# Side-chain chemistry at a minibinder interface with a Butyrivibrio protein

A surface that mixes hydrocarbon with charge poses a difficult problem: a binder must cover the nonpolar groups without depriving their polar neighbours of water or a bonding partner. The site studied here combined aliphatic and aromatic side chains with histidines, carboxylates and an arginine. It belonged to an adenylyltransferase/cytidyltransferase family protein from an unclassified Butyrivibrio, possibly represented by a single domain.

Target sequence: MYKLGYTQGVYDMFHIGHLHIINNAAKRCEKLIVGVNSDSLVQQYKNKITVISQEDRAEIIRNLRSVNECVIVDTLDKVQLYEKYHFDAVFIGDDWKGDERWIQTEKDLKPYGVDVIYLPHTPNISSTLLRVEIPRRVDDI

Starting sequence of the 63-residue helical minibinder: DNAKEYAEEFLSFIKELGKKSKTALKLLLKNYEKYKELVSDEDEKVIVTIMMEAAKEILKENQ

Structure prediction before any mutation:
Amino acid sequence: MYKLGYTQGVYDMFHIGHLHIINNAAKRCEKLIVGVNSDSLVQQYKNKITVISQEDRAEIIRNLRSVNECVIVDTLDKVQLYEKYHFDAVFIGDDWKGDERWIQTEKDLKPYGVDVIYLPHTPNISSTLLRVEIPRRVDDI
Amino acid sequence: DNAKEYAEEFLSFIKELGKKSKTALKLLLKNYEKYKELVSDEDEKVIVTIMMEAAKEILKENQ
């Protein structure tokens, strides 16, 4: 059980996968900070414009029961974020396990006593919803 | 198996969000409405529409 956890994302088109990571992170820490990528950060590394603004995305996230603090962030650099927020663990989906940047992030955070925790991720949300066979599609059955 | 649990979790999340902040639930709905307009994949449009309808029903119940 960590005193302060951190997780980060864009959170544009919030879905069950986002919810699972956040709730599972909250089970592992006493307080959870969630970083919402700024509009400029997303533009910088994805060459995309989000559907809703960073402020709107953050408003959704700050109102989640499992979230103690929501911050808009301009960097992916977890050491830089640690220097500001002093979290004890960073939570990320296990679809990132083995990624070279995250292996390096683990090494960079280790001297500060910060763990990187890989949580089970929820696969493609579209595929998951289709398997439920929602009742309003009665004609398709 | 997991598909039913995920649907129930998401419905519970929408209800909880709407109780805490109608504004936050409206923003979630707005996000999906805008996303639907940008998506070209018809299967993805269907899924987004289903999620939007769930949010709308909950907003009506909380009036």
């Amino acid at each position: 059980m960590y005193k302060l956890g951190y997780t980060q994302g864009v959170y544009d088109m919030f879905h069950i996968g986002h919810l699972h990571i956040i709730n599972n992170a909250a089970k592992r820490c006493e307080k959870l900070i969630v970083g919402v990528n700024s509009d400029s950060l997303v533009q910088q590394y994805k060459n995309k414009i989000t559907v809703i603004s960073q402020e709107d995305r953050a408003e959704i996230i700050r109102n989640l029961r499992s979230v103690n603090e929501c911050v808009i962030v301009d960097t992916l650099d977890k050491v830089q974020l640690y220097e500001k927020y002093h979290f004890d663990a960073v939570f990320i989906g296990d679809d990132w396990k083995g990624d070279e940047r995250w292996i390096q992030t683990e090494k960079d955070l280790k001297p500060y006593g910060v763990d990187v925790i890989y949580l089970p991720h929820t696969p493609n949300i579209s595929s998951t919803l289709l398997r439920v066979e929602i009742p309003r599609r009665v004609d398709d059955i | 198996d997991n598909a039913k649990e995920y649907a129930e979790e998401f419905l519970s999340f929408i209800k909880e969000l709407g109780k805490k902040s109608k504004t936050a639930l409206k923003l979630l709905l707005k996000n999906y409405e805008k996303y639907k307009e940008l998506v070209s994949d018809e299967d993805e449009k269907v899924i987004v529409t289903i999620m939007m309808e769930a949010a709308k029903e909950i907003l009506k119940e909380n009036q």

All structures and binding outcomes described here came from computation, not experiment. Each design was made from, and compared with, the running best, and every substitution was in the binder.

## 1. E9D

Binder Glu9, in helix 1, packed against target His20 and hydrogen-bonded to it. With E9D, predicted affinity decreased sharply, and the starting design remained the running best. No reliable binding pose emerged. Aspartate keeps the charge but is one methylene shorter, so it probably lacked the necessary reach.

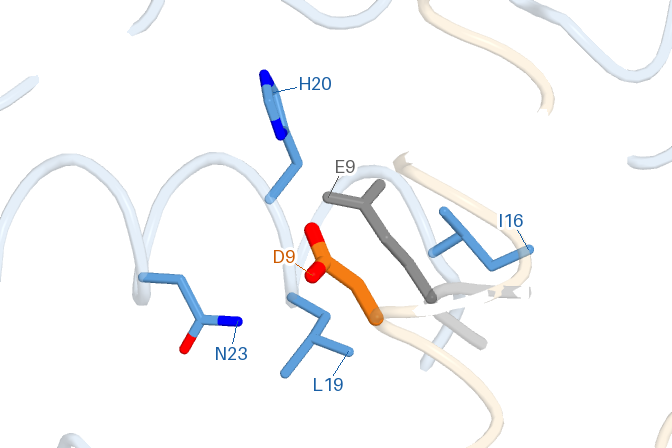
E9D beside target Ile16, Leu19 and His20, with the old side chain gray, the new one orange and the target's residues blue. Each close-up shows one of several predicted models, with close polar atoms joined by dashes; the text goes by what most predictions agree on, which may be fewer bonds.

## 2. F10M

The neighbouring Phe10 lay against target His15 and Ile16. The modelled interface improved with F10M, which was carried forward. Methionine kept both partners, and binder Tyr6 now reached Ile16. A flexible chain may have fitted here more comfortably than a rigid ring.

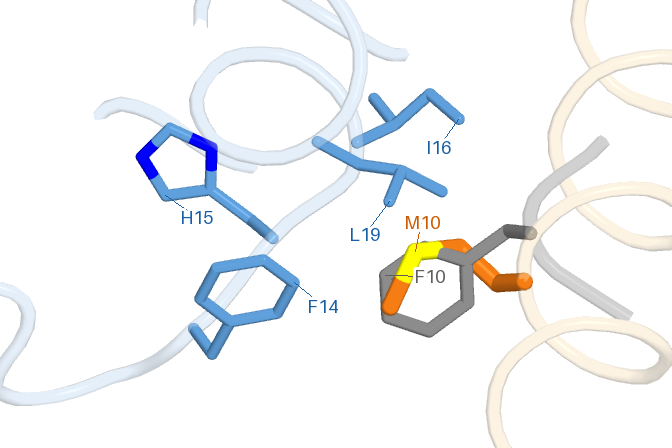
F10M with target Phe14, His15, Ile16 and Leu19.

## 3. N2Q

Asn2, at the start of helix 1, had no persistent contact with the target. N2Q left predicted binding essentially unchanged and was not adopted. The longer amide likewise found no partner.

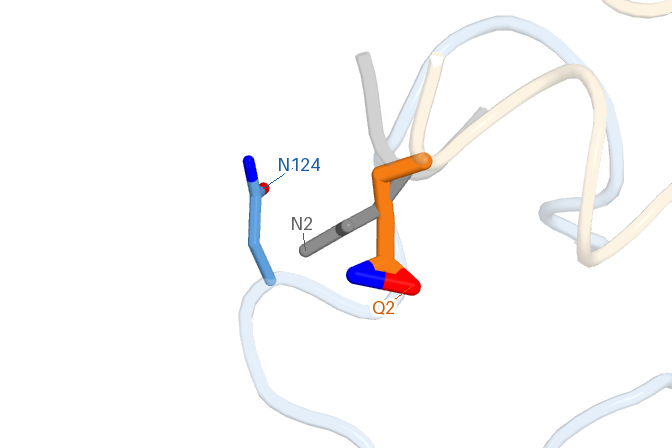
N2Q with target Asn124.

## 4. A3F

Ala3, also in helix 1, made no regular contact either. A3F was predicted to weaken binding and was dropped. The ring did reach target Leu129, and binder Glu16 gained packing against target Arg65, so the contacts did not explain the loss.

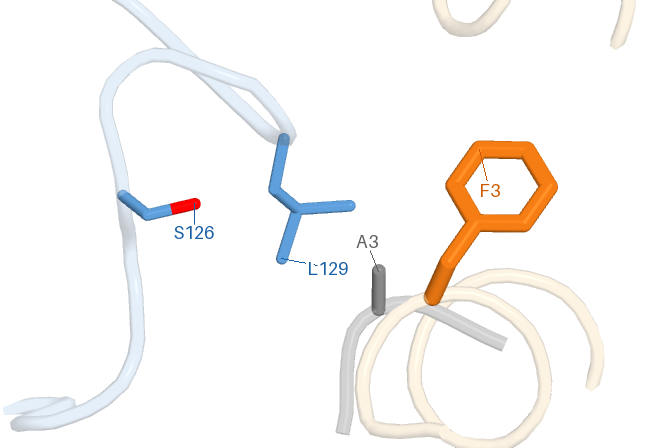
A3F with target Ser126 and Leu129.

## 5. E44N

In helix 3, Glu44 only grazed target Leu130, Arg131 and Val132. E44N was about as good a predicted binder as the running best, which stayed in place. Asparagine settled against Arg131 and binder Tyr35 reached target Val51, but these additions apparently counted for little.

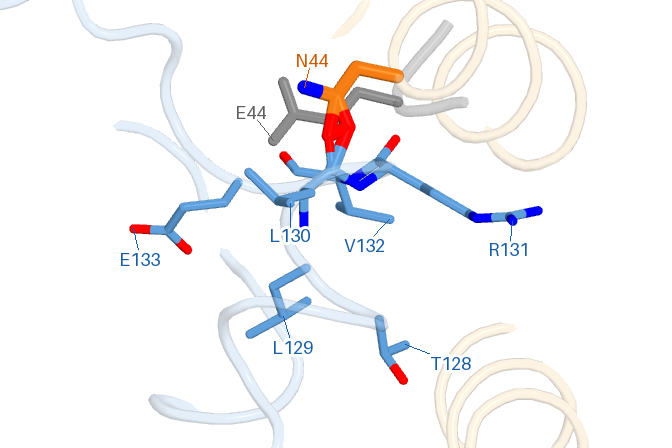
E44N with the target segment from Thr128 to Glu133.

## 6. S21F

Ser21, in the loop between helices 1 and 2, rested against target Asn63. S21F was predicted to impair binding severely and was discarded. The variant could not be placed with confidence, perhaps because this turn lay too close to the target to admit a phenyl ring.

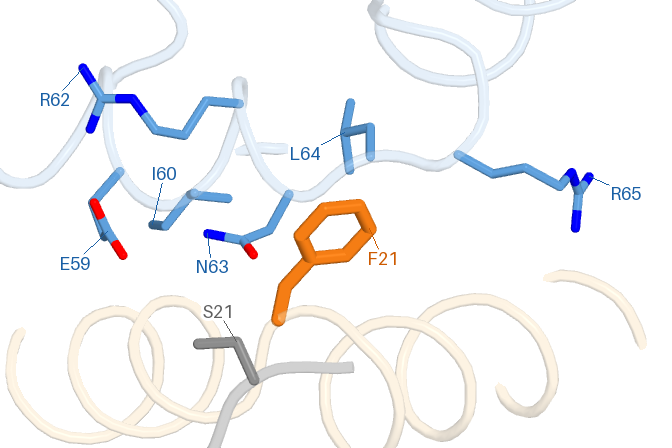
S21F, with the variant laid onto the earlier design's pose, near target Glu59, Asn63 and Arg65.

## 7. N2Q/K20R/T23K

Of the residues replaced in N2Q/K20R/T23K, only Lys20, at the end of helix 1, had a steady partner, target Asn63. Predicted affinity increased, and all three substitutions entered the running best.

Arg20 hydrogen-bonded to the Asn63 backbone and lay against target Arg65, as did binder Glu16. Lys23, in helix 2, packed against target Glu59, a complementary charge. Since N2Q alone had been neutral, the basic residues were the likelier contributors, although their effects were not separated.

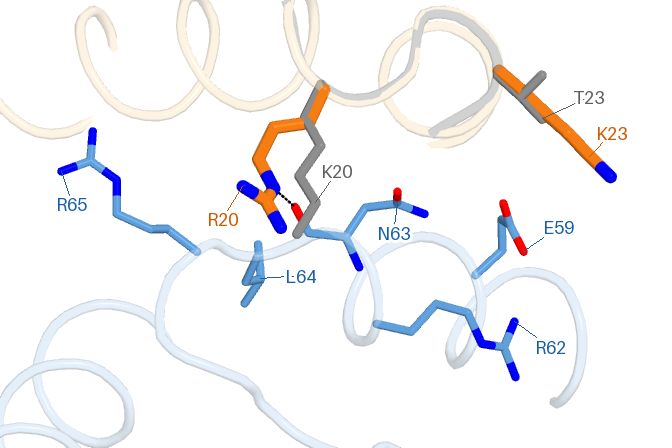
K20R and T23K with target Glu59, Asn63 and Arg65.

## 8. A24N

Ala24, early in helix 2, sat against target Asn63. The modelled interface deteriorated drastically with A24N, and alanine was retained. No dependable pose was found. The space probably suited a methyl group but not a larger amide, and asparagine is also a poorer helix former.

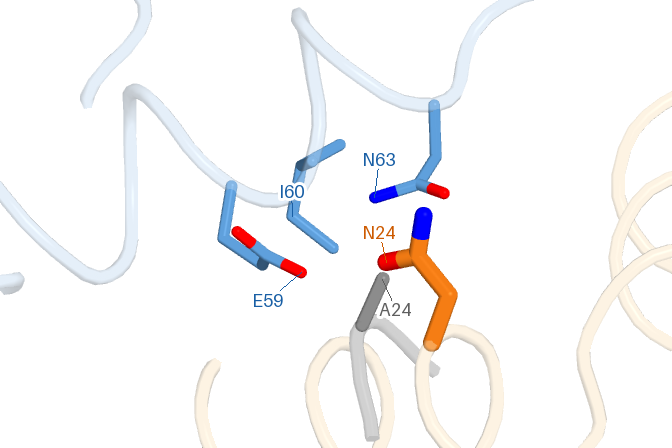
A24N with target Glu59, Ile60 and Asn63.

## 9. R20L/A24N/D41N

R20L/A24N/D41N replaced Arg20 and Ala24, both in contact with target Asn63, and the loop residue Asp41, which had no steady partner. This was a far poorer predicted binder and was set aside. Its pose was again uncertain. Leucine cannot supply arginine's side-chain hydrogen bond, but A24N alone had sufficed for such a loss, so the other substitutions could not be judged.

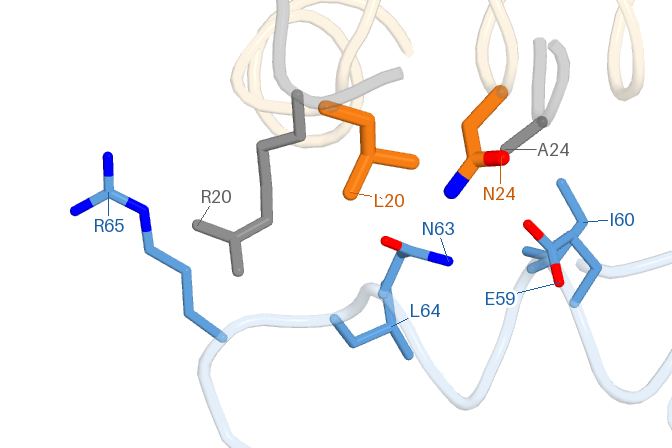
A24N and R20L with target Glu59, Asn63 and Arg65.

## 10. S21N/K34I/Y35F

S21N/K34I/Y35F altered the serine beside target Asn63 and two helix 2 residues: Lys34, against target Val51, and Tyr35, against target Met13. Predicted affinity decreased, leaving the running best unchanged.

Asn21 hydrogen-bonded to Asn63 and Phe35 spread across Met13 and nearby residues, but Ile34 only brushed Val51 and Ile52. Binder Asn31 lost its hydrogen bond to target Asp12, and Lys23 left Glu59. These losses may have outweighed the added packing.

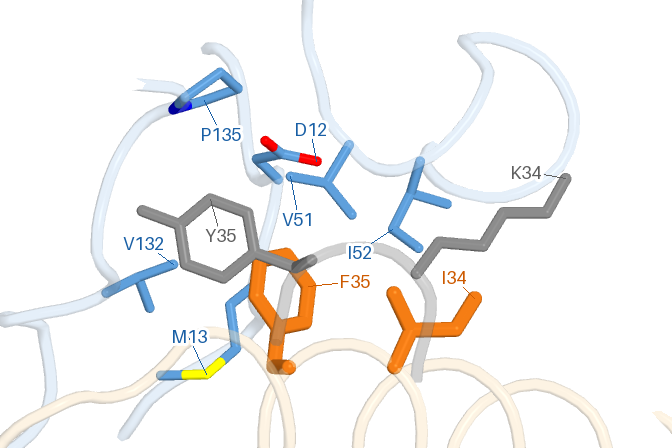
Y35F and K34I with target Asp12, Met13, Val51 and Ile52.

## 11. E16R/R20K/E44D

In helix 1, Glu16 formed a salt bridge with target Arg65 and Arg20 bonded to the Asn63 backbone, while Glu44 now lacked a regular partner. E16R/R20K/E44D was predicted to weaken binding greatly and was rejected.

Arg16 put a positive charge beside Arg65, and Lys20 touched Asn63 without the hydrogen bond. Asp44 reached target Thr128 and Leu129. Charge repulsion was a plausible main cause, though it was not tested alone.

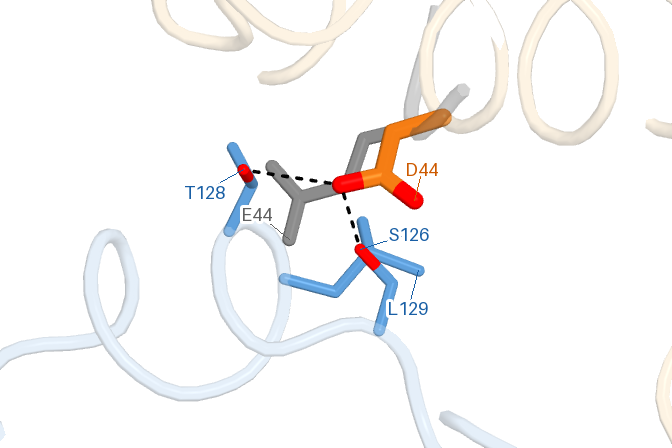
E44D, with the old binder laid onto the new pose, near target Ser126, Thr128 and Leu129.

## 12. Y6F/F13W/L27A

Y6F/F13W/L27A changed three packing residues. In helix 1, Tyr6 touched target Ile16, His20, Thr122 and Ile125, and Phe13 touched Phe14, Leu19 and Leu64; in helix 2, Leu27 covered target Asp56, Glu59 and Ile60. The modelled interface deteriorated, and none of the substitutions was kept.

Phe6 lost Ile125, Trp13 added Ile60, and Ala27 lost Glu59, which binder Ser21 and Ala24 now contacted. Redistributing bulk may have spoiled the fit, but no single substitution could be blamed.

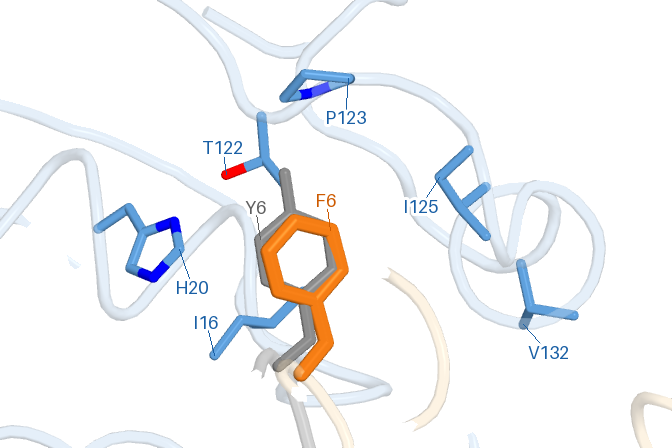
Y6F with target Ile16, His20, Thr122 and Ile125.

## 13. E9K

Glu9 now lay against target Ile16 as well as His20, to which it remained hydrogen-bonded. Predicted affinity fell steeply with E9K, so glutamate stayed. Lysine still bonded to His20 but lost the packing against both residues. Together with E9D, this suggested that both the length and the charge of glutamate mattered.

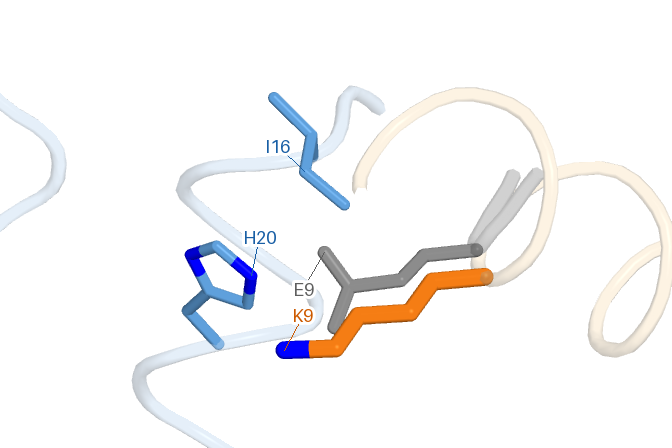
E9K with target Ile16 and His20.

## 14. E16Q/L27R/D43E

E16Q/L27R/D43E replaced the salt-bridge partner of target Arg65, the leucine over target Asp56, Glu59 and Ile60, and the unengaged Asp43 in helix 3. The combination was predicted to impair binding and was not retained.

Gln16 offered Arg65 only a hydrogen bond, Arg27 kept leucine's partners while forming a salt bridge with Asp56, and Glu43 skimmed target Thr128. The new ion pair may not have repaid the loss of the old one, or the cost of placing charge beside Ile60.

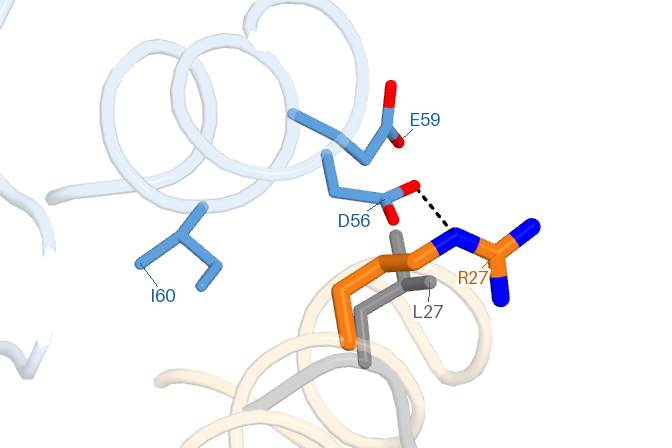
L27R with target Asp56, Glu59 and Ile60.

## 15. Y6N

The ring of Tyr6 spanned target Ile16, His20, Thr122 and Ile125. Y6N was a better predicted binder and became the running best. Asparagine touched only Ile16, while binder Lys30 gained contact with target Ile52, and binder Ile47 with Ile125. Removing the ring may have let the helices settle more favourably, although the local contacts alone did not explain the gain.

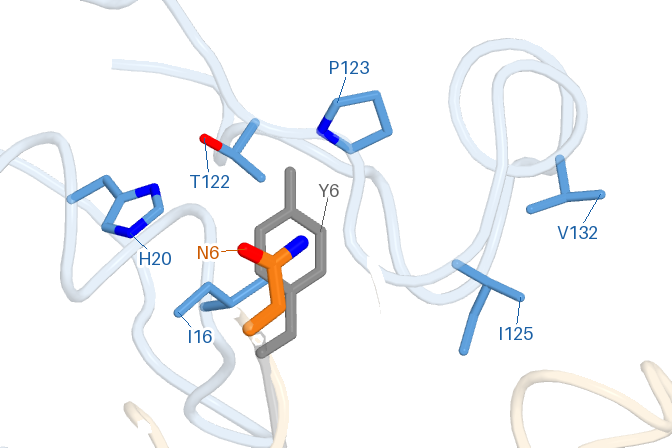
Y6N with target Ile16, His20, Thr122 and Ile125.

## 16. N6V/E9F/A24I

N6V/E9F/A24I put hydrophobic side chains in place of Asn6, against target Ile16; Glu9, against Ile16 and His20; and Ala24, against Asn63. The modelled interface deteriorated severely, and the design was discarded. No credible pose was obtained. Positions 9 and 24 had each proved sensitive alone, so losing the carboxylate or crowding Asn63 could have been responsible.

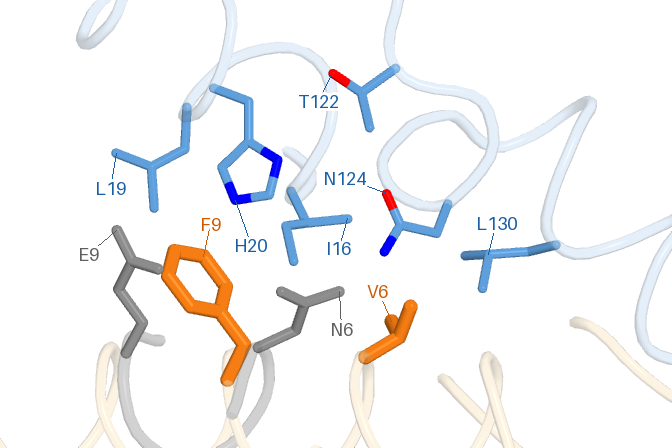
E9F and N6V with target Ile16, Leu19, His20 and Thr122.

## 17. N31S/D43N/I47S

Asn31, in helix 2, hydrogen-bonded to target Asp12 and the Met13 backbone and touched Ile52. In helix 3, Asp43 had no steady partner and Ile47 lay against target Ile125. N31S/D43N/I47S was predicted to strengthen binding and was carried forward.

The pose shifted. Ser31 kept only Ile52, Asn43 and Ser47 made glancing contact with target Thr128 and Ser127, respectively, and Glu9 lost its packing against His20. Smaller side chains may have allowed better seating, but the contacts gave no clear explanation.

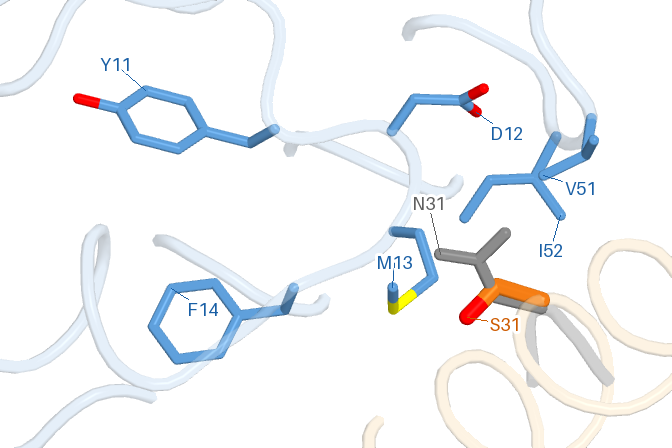
N31S with target Asp12, Met13 and Ile52.

## 18. M10Y

Met10 packed against target His15 and Ile16. With M10Y, predicted affinity decreased, and methionine was kept. Tyrosine preserved both contacts and added a hydrogen bond to the backbone of target Phe14. As with the original phenylalanine, a rigid ring seemed to fit less well than methionine.

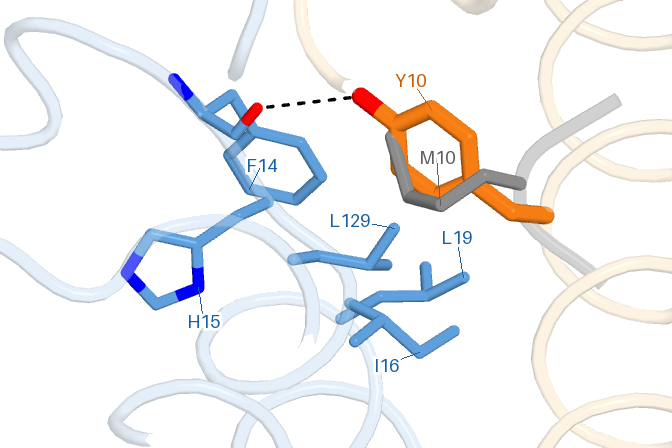
M10Y with target Phe14, His15, Ile16 and Leu19.

## The resulting binder and the preferences of the site

Design 17 was the best overall. It carried N2Q/Y6N/F10M/K20R/T23K/N31S/D43N/I47S and was a far better predicted binder than the starting design, with a confidently modelled interface.

Final sequence: DQAKENAEEMLSFIKELGKRSKKALKLLLKSYEKYKELVSDENEKVSVTIMMEAAKEILKENQ

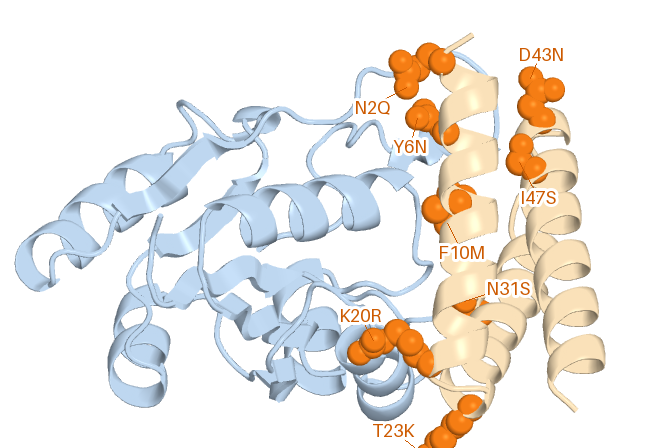
The whole final complex, with the target pale blue, the binder pale orange and the side chains that differ from the start as orange spheres.

Helices 1 and 2 carried most of the interface. In helix 1, the predictions favoured a small amide at position 6, glutamate at 9 for target His20, and flexible methionine at 10 against target His15 and Ile16. Binder Phe13 covered target Phe14, Leu19 and Leu64. An acid at 16 for target Arg65 and arginine at 20 for the Asn63 backbone were also favoured, though only on evidence from combined substitutions.

Around target Asn63, the predictions favoured small residues, Ser21 and Ala24. Along helix 2, binder Leu27 and Leu28 covered target Ile60, and Tyr32 and Tyr35 met target Met13. Binder Lys23, Lys30 and Lys34 engaged target Glu59, Asp56 and Val51, respectively, while Ser31 touched Ile52. Most of these roles were not tested individually.

The predictions argued against shortening or reversing the charge of Glu9, placing a positive charge opposite Arg65, crowding Asn63, and installing aromatic rings at positions 3, 6 or 10. Overall, they favoured side chains of fitting size and charge over those that merely added contacts.